# Side-chain swaps in a nanobody against a RidA family protein

The starting design was a 112-residue nanobody (VHH) modelled against a bacterial RidA family protein. All structures and outcomes here were computed, and none was checked by experiment.

Target sequence: MSHHLEYVHGAGDDPRYNMPYTPAIKVHSGKLVYLAGVTAAPIYHSHPHVPAEFDGIPTDPGAQAELTMRNLRNVLRAAGGDLDDVVELTRFIVDLDKNQDAINAVMARHLGTHRPASTSVEVVRLATDPRLVLELAAVAAVPA

Starting nanobody: EVQLVESGGGLVQAGGSLRLSCVASGITIEDDALAWYRQPPGNERDWVATIYLDATHYADSVKGRFTVSRDNAKNTLYLQMNSLEPEDTATYYCWDHDSVIWGQGTLVTVSS

Backbone model:
Amino acid sequence: MSHHLEYVHGAGDDPRYNMPYTPAIKVHSGKLVYLAGVTAAPIYHSHPHVPAEFDGIPTDPGAQAELTMRNLRNVLRAAGGDLDDVVELTRFIVDLDKNQDAINAVMARHLGTHRPASTSVEVVRLATDPRLVLELAAVAAVPA
Amino acid sequence: EVQLVESGGGLVQAGGSLRLSCVASGITIEDDALAWYRQPPGNERDWVATIYLDATHYADSVKGRFTVSRDNAKNTLYLQMNSLEPEDTATYYCWDHDSVIWGQGTLVTVSS
Repeated sequence: MSHHLEYVHGAGDDPRYNMPYTPAIKVHSGKLVYLAGVTAAPIYHSHPHVPAEFDGIPTDPGAQAELTMRNLRNVLRAAGGDLDDVVELTRFIVDLDKNQDAINAVMARHLGTHRPASTSVEVVRLATDPRLVLELAAVAAVPA
Repeated sequence: EVQLVESGGGLVQAGGSLRLSCVASGITIEDDALAWYRQPPGNERDWVATIYLDATHYADSVKGRFTVSRDNAKNTLYLQMNSLEPEDTATYYCWDHDSVIWGQGTLVTVSS
């Protein structure tokens, strides 16, 4: 956990439960960074879309999560931060029951002990390319 | 000039092994997400394996037979292919996620 962030736990916090997120994070200082949605697709690509540019999207949900977390880290580093600076994540997952365990394992490895506030929902498809199974919306607070 | 150059393809009998190499120039691959893809004759390009840091992921069709690795000192990505089957016949491409660059490909033919 970065020093400018404080985990806020509600009533009923109980170490018997595995909690992969924190109910709230209080930001004491730093600059807010709002990230555009991040997927396994290249961050920069043609508009209108050229389908061949998305041929590098792997079929495996774990591989997609790996690339998604790499892209997330790269944008955060460009903003002067890293994954420990993420305060809120929203996860959009295609076919949640099938894909979430592989996605969860990869994300946990990248986040280590950090527990952003998090929401997860199932979606029918993701906009950039129909092969995608994960998109992350993130807010970070980056130290000055 | 940024380039990825695959090598190590050839003709091999079923059950055999090959090691493919992908040498990068104009970039350093040390922290990049790297992958192998293959394109069977007359078919679309299929994902084979991905490596990022210590994590590797494999398509179901190659798990247990193929191993992806890299040598950062040589700026090279590898694919060790064991227990090859005729269905593994394809042009193999390496790909660098960060540069968004494909190699030129190396042909692997597995005969029965």

Residues are numbered sequentially along each chain, not by an antibody scheme. The nanobody's CDRs lay against a helical stretch of the target. Asp32 (CDR1) and Asp98 (CDR3) formed salt bridges with target Arg70, Tyr52 and His57 (CDR2) met target Glu66, and His97 (CDR3) packed on target Leu67. Framework residues Tyr37, Trp47 and Trp102 covered the target segment from Asp55 to Ala63.

Each mutant carried one swap and was compared with the baseline, the best design up to that point.

## 1. D32R

The D32R mutant outperformed the starting design in silico and became the baseline. In CDR1, the swap traded a salt bridge with target Arg70 for a nearby like charge, which would ordinarily be unfavorable. However, new packing appeared elsewhere: binder Ala33, His57 and Val100 met target Arg70, Glu66 and Glu53, respectively. The benefit may have come from this resettling rather than from the arginine's own contacts.

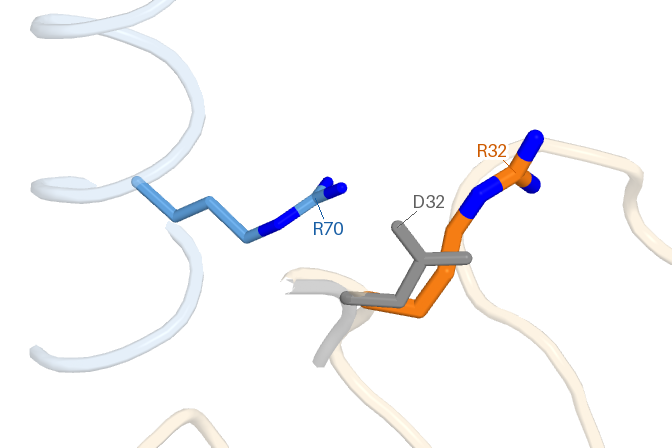
D32R beside target Arg70, with the old side chain in gray, the new one in orange and target residues in blue. Each close-up shows one of several predicted models, with close polar atoms joined by dashes; only those that persist from model to model count as bonds in the text.

## 2. Y52F

Y52F, in CDR2, ranked worse than the baseline. Phenylalanine lacks only tyrosine's hydroxyl, and it packed on the same target residues, Glu66, Arg70 and His110. The contacts did not explain the decline.

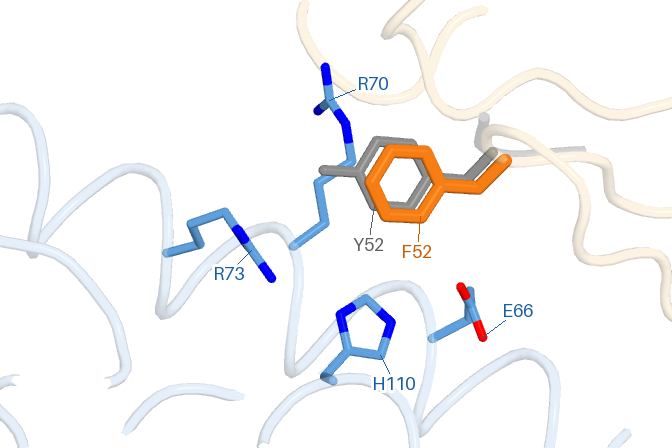
Y52F with target Glu66, Arg70, Arg73 and His110.

## 3. A33Q

With A33Q, the modelled interface deteriorated sharply. The methyl group of Ala33 in CDR1 had rested against target Arg70, whereas the glutamine mutant could not be placed reliably on the target. There was probably too little room for the longer side chain.

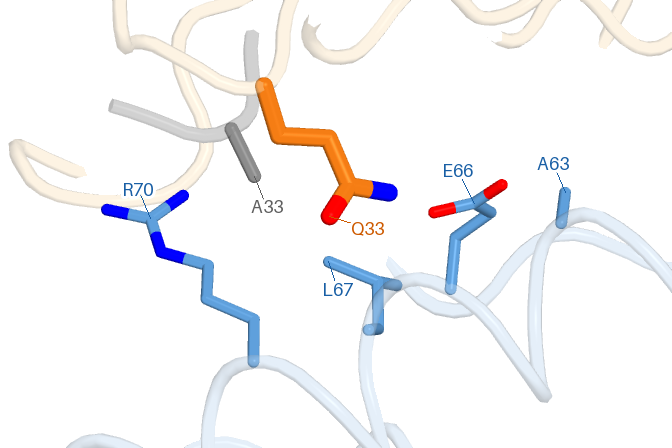
A33Q with target Ala63, Glu66, Leu67 and Arg70.

## 4. V100K

V100K was predicted to boost binding and was carried forward. Like valine, the lysine in CDR3 packed on target Pro42 and Glu53, but it also hydrogen-bonded to the backbone of target Tyr44. A long hydrocarbon stem ending in an amino group plausibly let one residue serve both purposes.

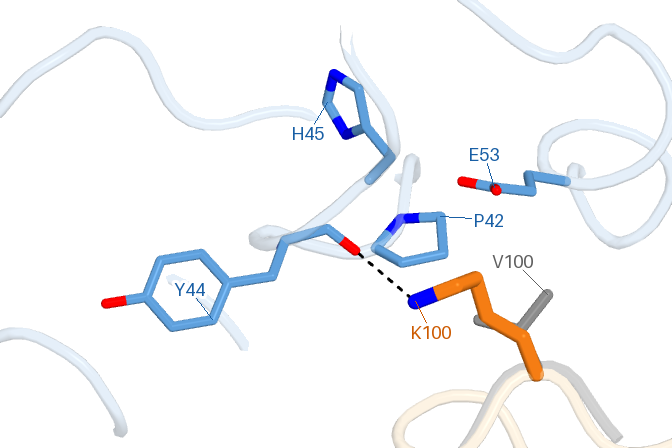
V100K with target Pro42, Tyr44, His45 and Glu53.

## 5. Y52L

The Y52L mutant underperformed in silico. Leucine still met target Glu66 and Arg70 but no longer reached His110. Binder Ala33, Ala55 and His97 also lost their baseline packing on target Arg70, Glu66 and Pro42, respectively, suggesting that the swap disturbed the fit well beyond its own site.

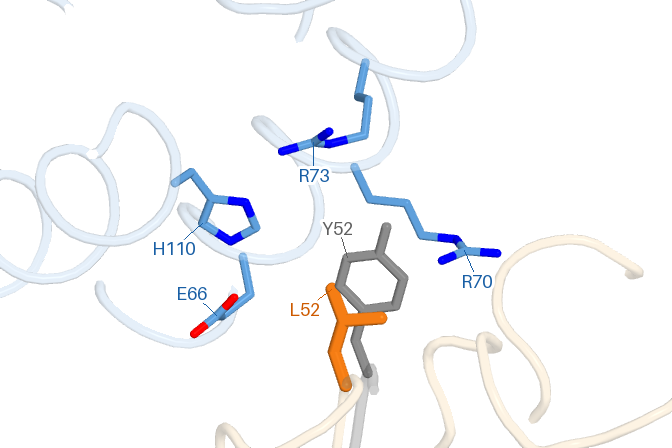
Y52L with target Glu66, Arg70, Arg73 and His110.

## 6. Y52K

Y52K ranked far worse. Tyrosine had lain against target Glu66, Arg70 and His110, but with lysine no dependable binding arrangement emerged. A flexible cation may have been poorly suited to a site bordered by arginines, despite the neighboring glutamate.

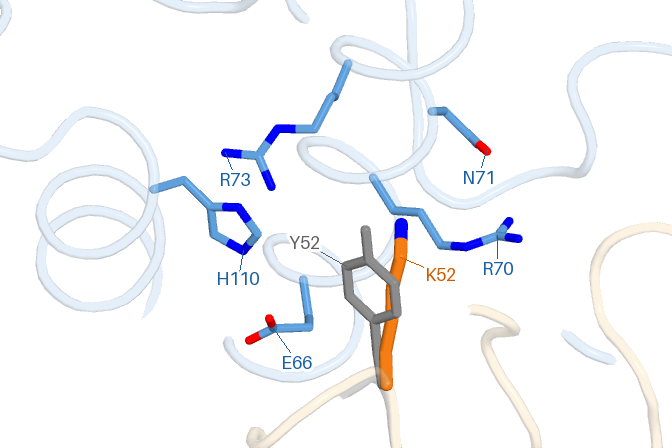
The Y52K mutant laid onto the baseline's pose, with target Glu66, Arg70, Asn71, Arg73 and His110.

## 7. R32H

R32H was predicted to diminish binding. Histidine removed the like charge near target Arg70 but formed no lasting contact of its own. The backbone hydrogen bond from binder Asp31 to that arginine disappeared, as did the packing of binder Ala55 on target Glu66 and binder His97 on target Pro42. These losses apparently outweighed any relief from repulsion.

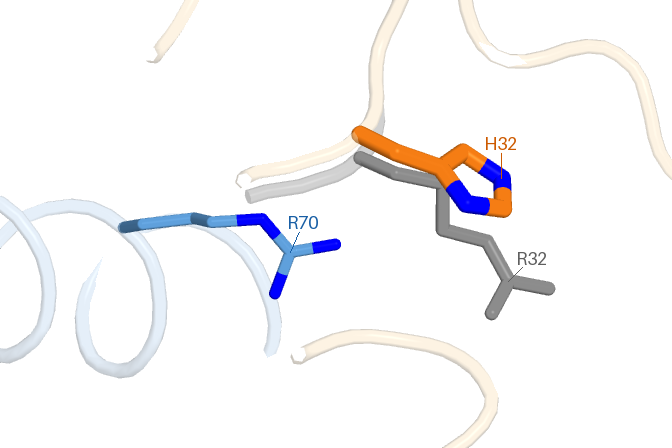
R32H beside target Arg70.

## 8. H57F

H57F ranked about level with the baseline, which stayed in place. In CDR2, phenylalanine kept histidine's packing on target Gly62, Ala63 and Glu66 and added Val106, but it could not hydrogen-bond to Glu66. Binder Tyr52 also lost touch with target His110. The gain and the losses seemed to cancel.

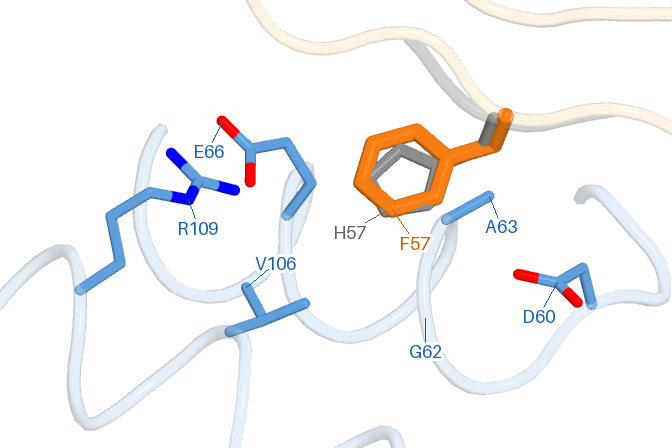
H57F with target Asp60, Gly62, Ala63, Glu66, Val106 and Arg109.

## 9. H57I

The H57I mutant was predicted to bind more weakly. Isoleucine retained packing on target Ala63 and Glu66 but gave up both the Gly62 contact and the hydrogen bond, while binder Tyr52 lost its packing on target Glu66. Since phenylalanine had been tolerated without that bond, a flat ring probably mattered more here than polarity.

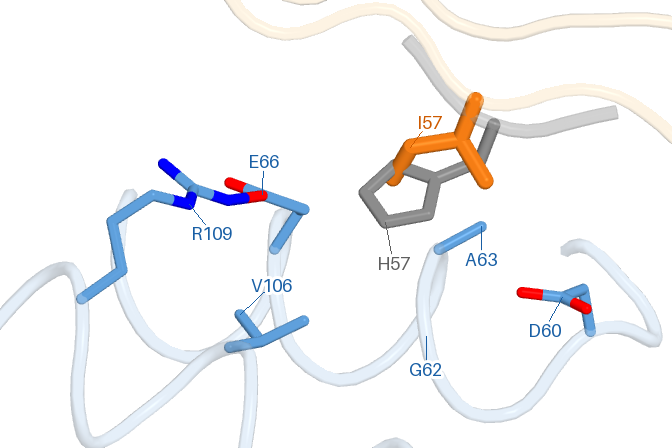
H57I with target Asp60, Gly62, Ala63, Glu66, Val106 and Arg109.

## 10. H97F

The modelled interface deteriorated with H97F. His97 in CDR3 had packed on target Pro42 and Leu67 and hydrogen-bonded to Asn71, whereas phenylalanine kept only the Leu67 contact. Binder Asp31 and Arg32 also disengaged from target Arg70, and binder Tyr52 from target His110. This site seemed to need histidine's smaller ring or its polar nitrogens.

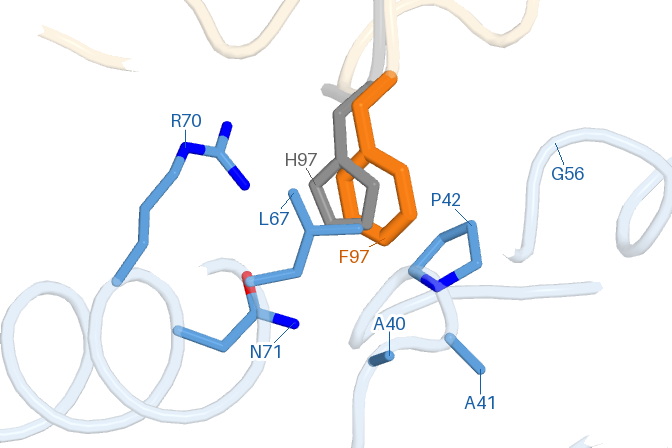
H97F with target Ala40, Ala41, Pro42, Gly56, Leu67, Arg70 and Asn71.

## 11. K100P

K100P ranked worse. Proline made no persistent target contact, forfeiting lysine's packing on Pro42 and Glu53 and its bond to the Tyr44 backbone. Binder Asp31 lost its bond to target Arg70, and binder Ala55 its contact with target Glu66. Proline's short, rigid ring probably lacked the reach and may also have reshaped CDR3.

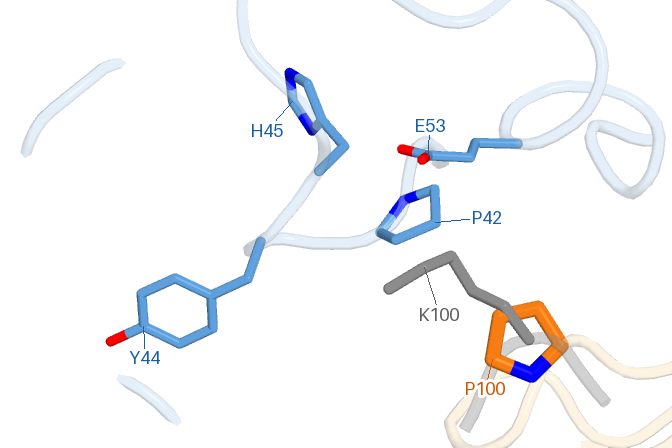
K100P with target Pro42, Tyr44, His45 and Glu53.

## 12. A33V

A33V underperformed the baseline by a wide margin in silico. Valine kept alanine's contact with target Arg70 and added Leu67, but binder Ala55 came away from target Glu66. As with glutamine, extra bulk at position 33 probably hindered close approach to the helix, so a new contact was no guarantee of a better fit.

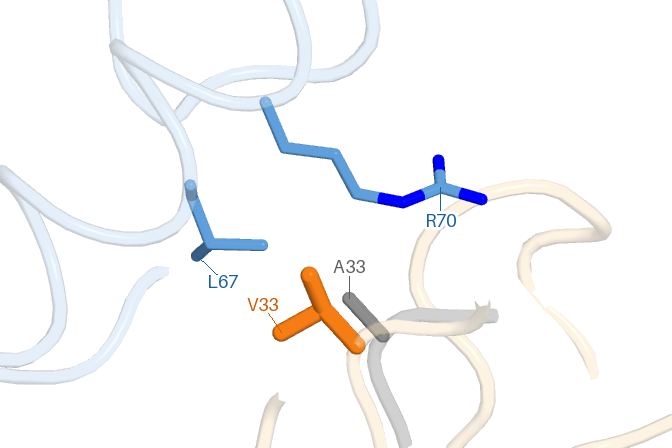
A33V with target Leu67 and Arg70.

## 13. Y52V

Y52V was predicted to boost binding greatly, and the mutant became the baseline. Valine packed on target Glu66 and Arg70 without reaching His110, while binder His97 switched its hydrogen bond from target Asn71 to the backbone of target Ala40. Leucine had touched the same residues and ranked worse, so hydrophobicity alone was no explanation. Valine's compact, β-branched shape may have allowed the nanobody to seat better.

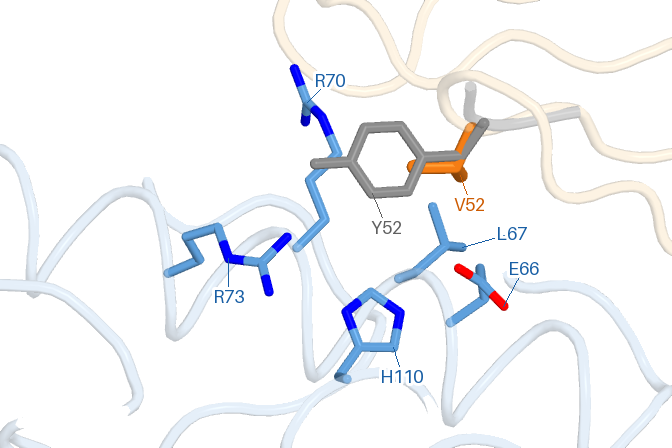
Y52V with target Glu66, Leu67, Arg70, Arg73 and His110.

## 14. K100L

The K100L mutant was predicted to bind more weakly. Leucine preserved the packing on target Pro42 and Glu53 but could not bond to the Tyr44 backbone. With no other contacts changed, this comparison pointed to lysine's charged, hydrogen-bonding tip as the source of its advantage.

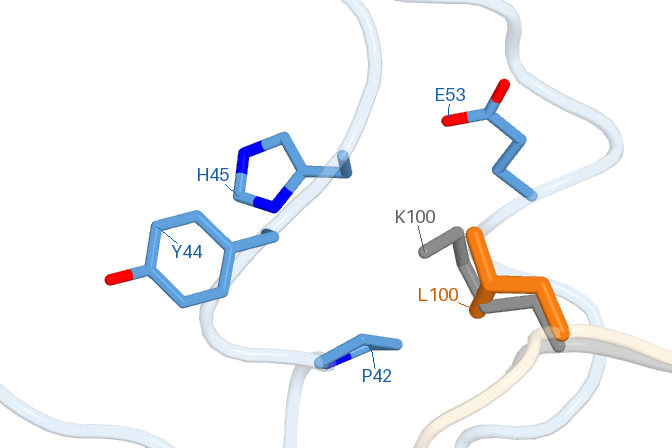
K100L with target Pro42, Tyr44, His45 and Glu53.

## 15. V52Q

V52Q ranked far worse. Glutamine kept valine's contact with target Arg70 but not with Glu66. Binder His97 returned from target Ala40 to Asn71, and binder Ala55 and Lys100 lost their packing on target Glu66 and Glu53, respectively. The longer, polar side chain apparently undid the seating that valine had allowed.

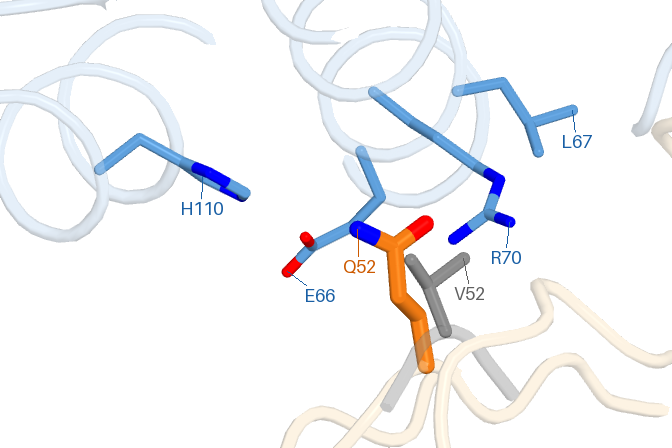
V52Q with target Glu66, Leu67, Arg70 and His110.

## The final design

The best design overall was D32R+Y52V+V100K. It ranked far better than the start, and its interface was predicted with confidence.

Final nanobody: EVQLVESGGGLVQAGGSLRLSCVASGITIEDRALAWYRQPPGNERDWVATIVLDATHYADSVKGRFTVSRDNAKNTLYLQMNSLEPEDTATYYCWDHDSKIWGQGTLVTVSS

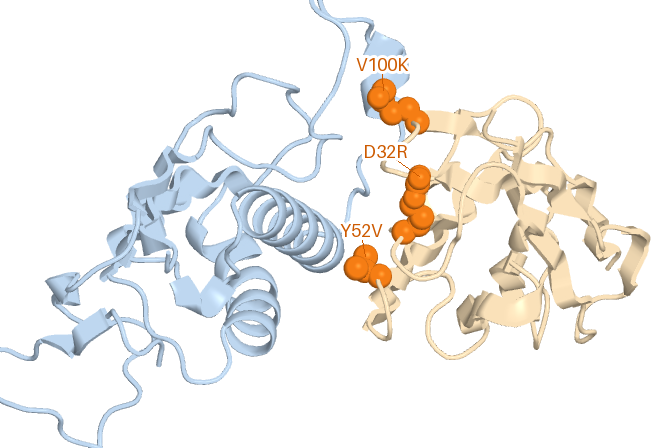
The final complex, with the target in pale blue, the binder in pale orange and the side chains that differ from the start as orange spheres.

## What the predictions favored

Along the target helix bearing Glu66 and Arg70, the predictions favored compact binder side chains. Position 33 did best with alanine, and larger residues were heavily penalized. Position 52 did best with valine, while aromatic, longer or charged residues ranked lower. Position 57 favored a flat ring, either histidine or phenylalanine, over isoleucine. At position 32, arginine ranked above aspartate and histidine, although simple charge pairing would not have suggested it.

Toward the target loop from Ala40 to Tyr44, the predictions favored side chains that could both pack and hydrogen-bond to the backbone: histidine at binder position 97 and lysine at 100. Purely nonpolar replacements at either position are best avoided.

The rest of the modelled interface was carried by binder Asp31 and Asp98 on target Arg70, binder Ala55 on target Glu66, and the binder aromatics Tyr37, Trp47, Trp95 and Trp102 over target residues 55 to 63. These positions were never varied, so their preferences remain untested.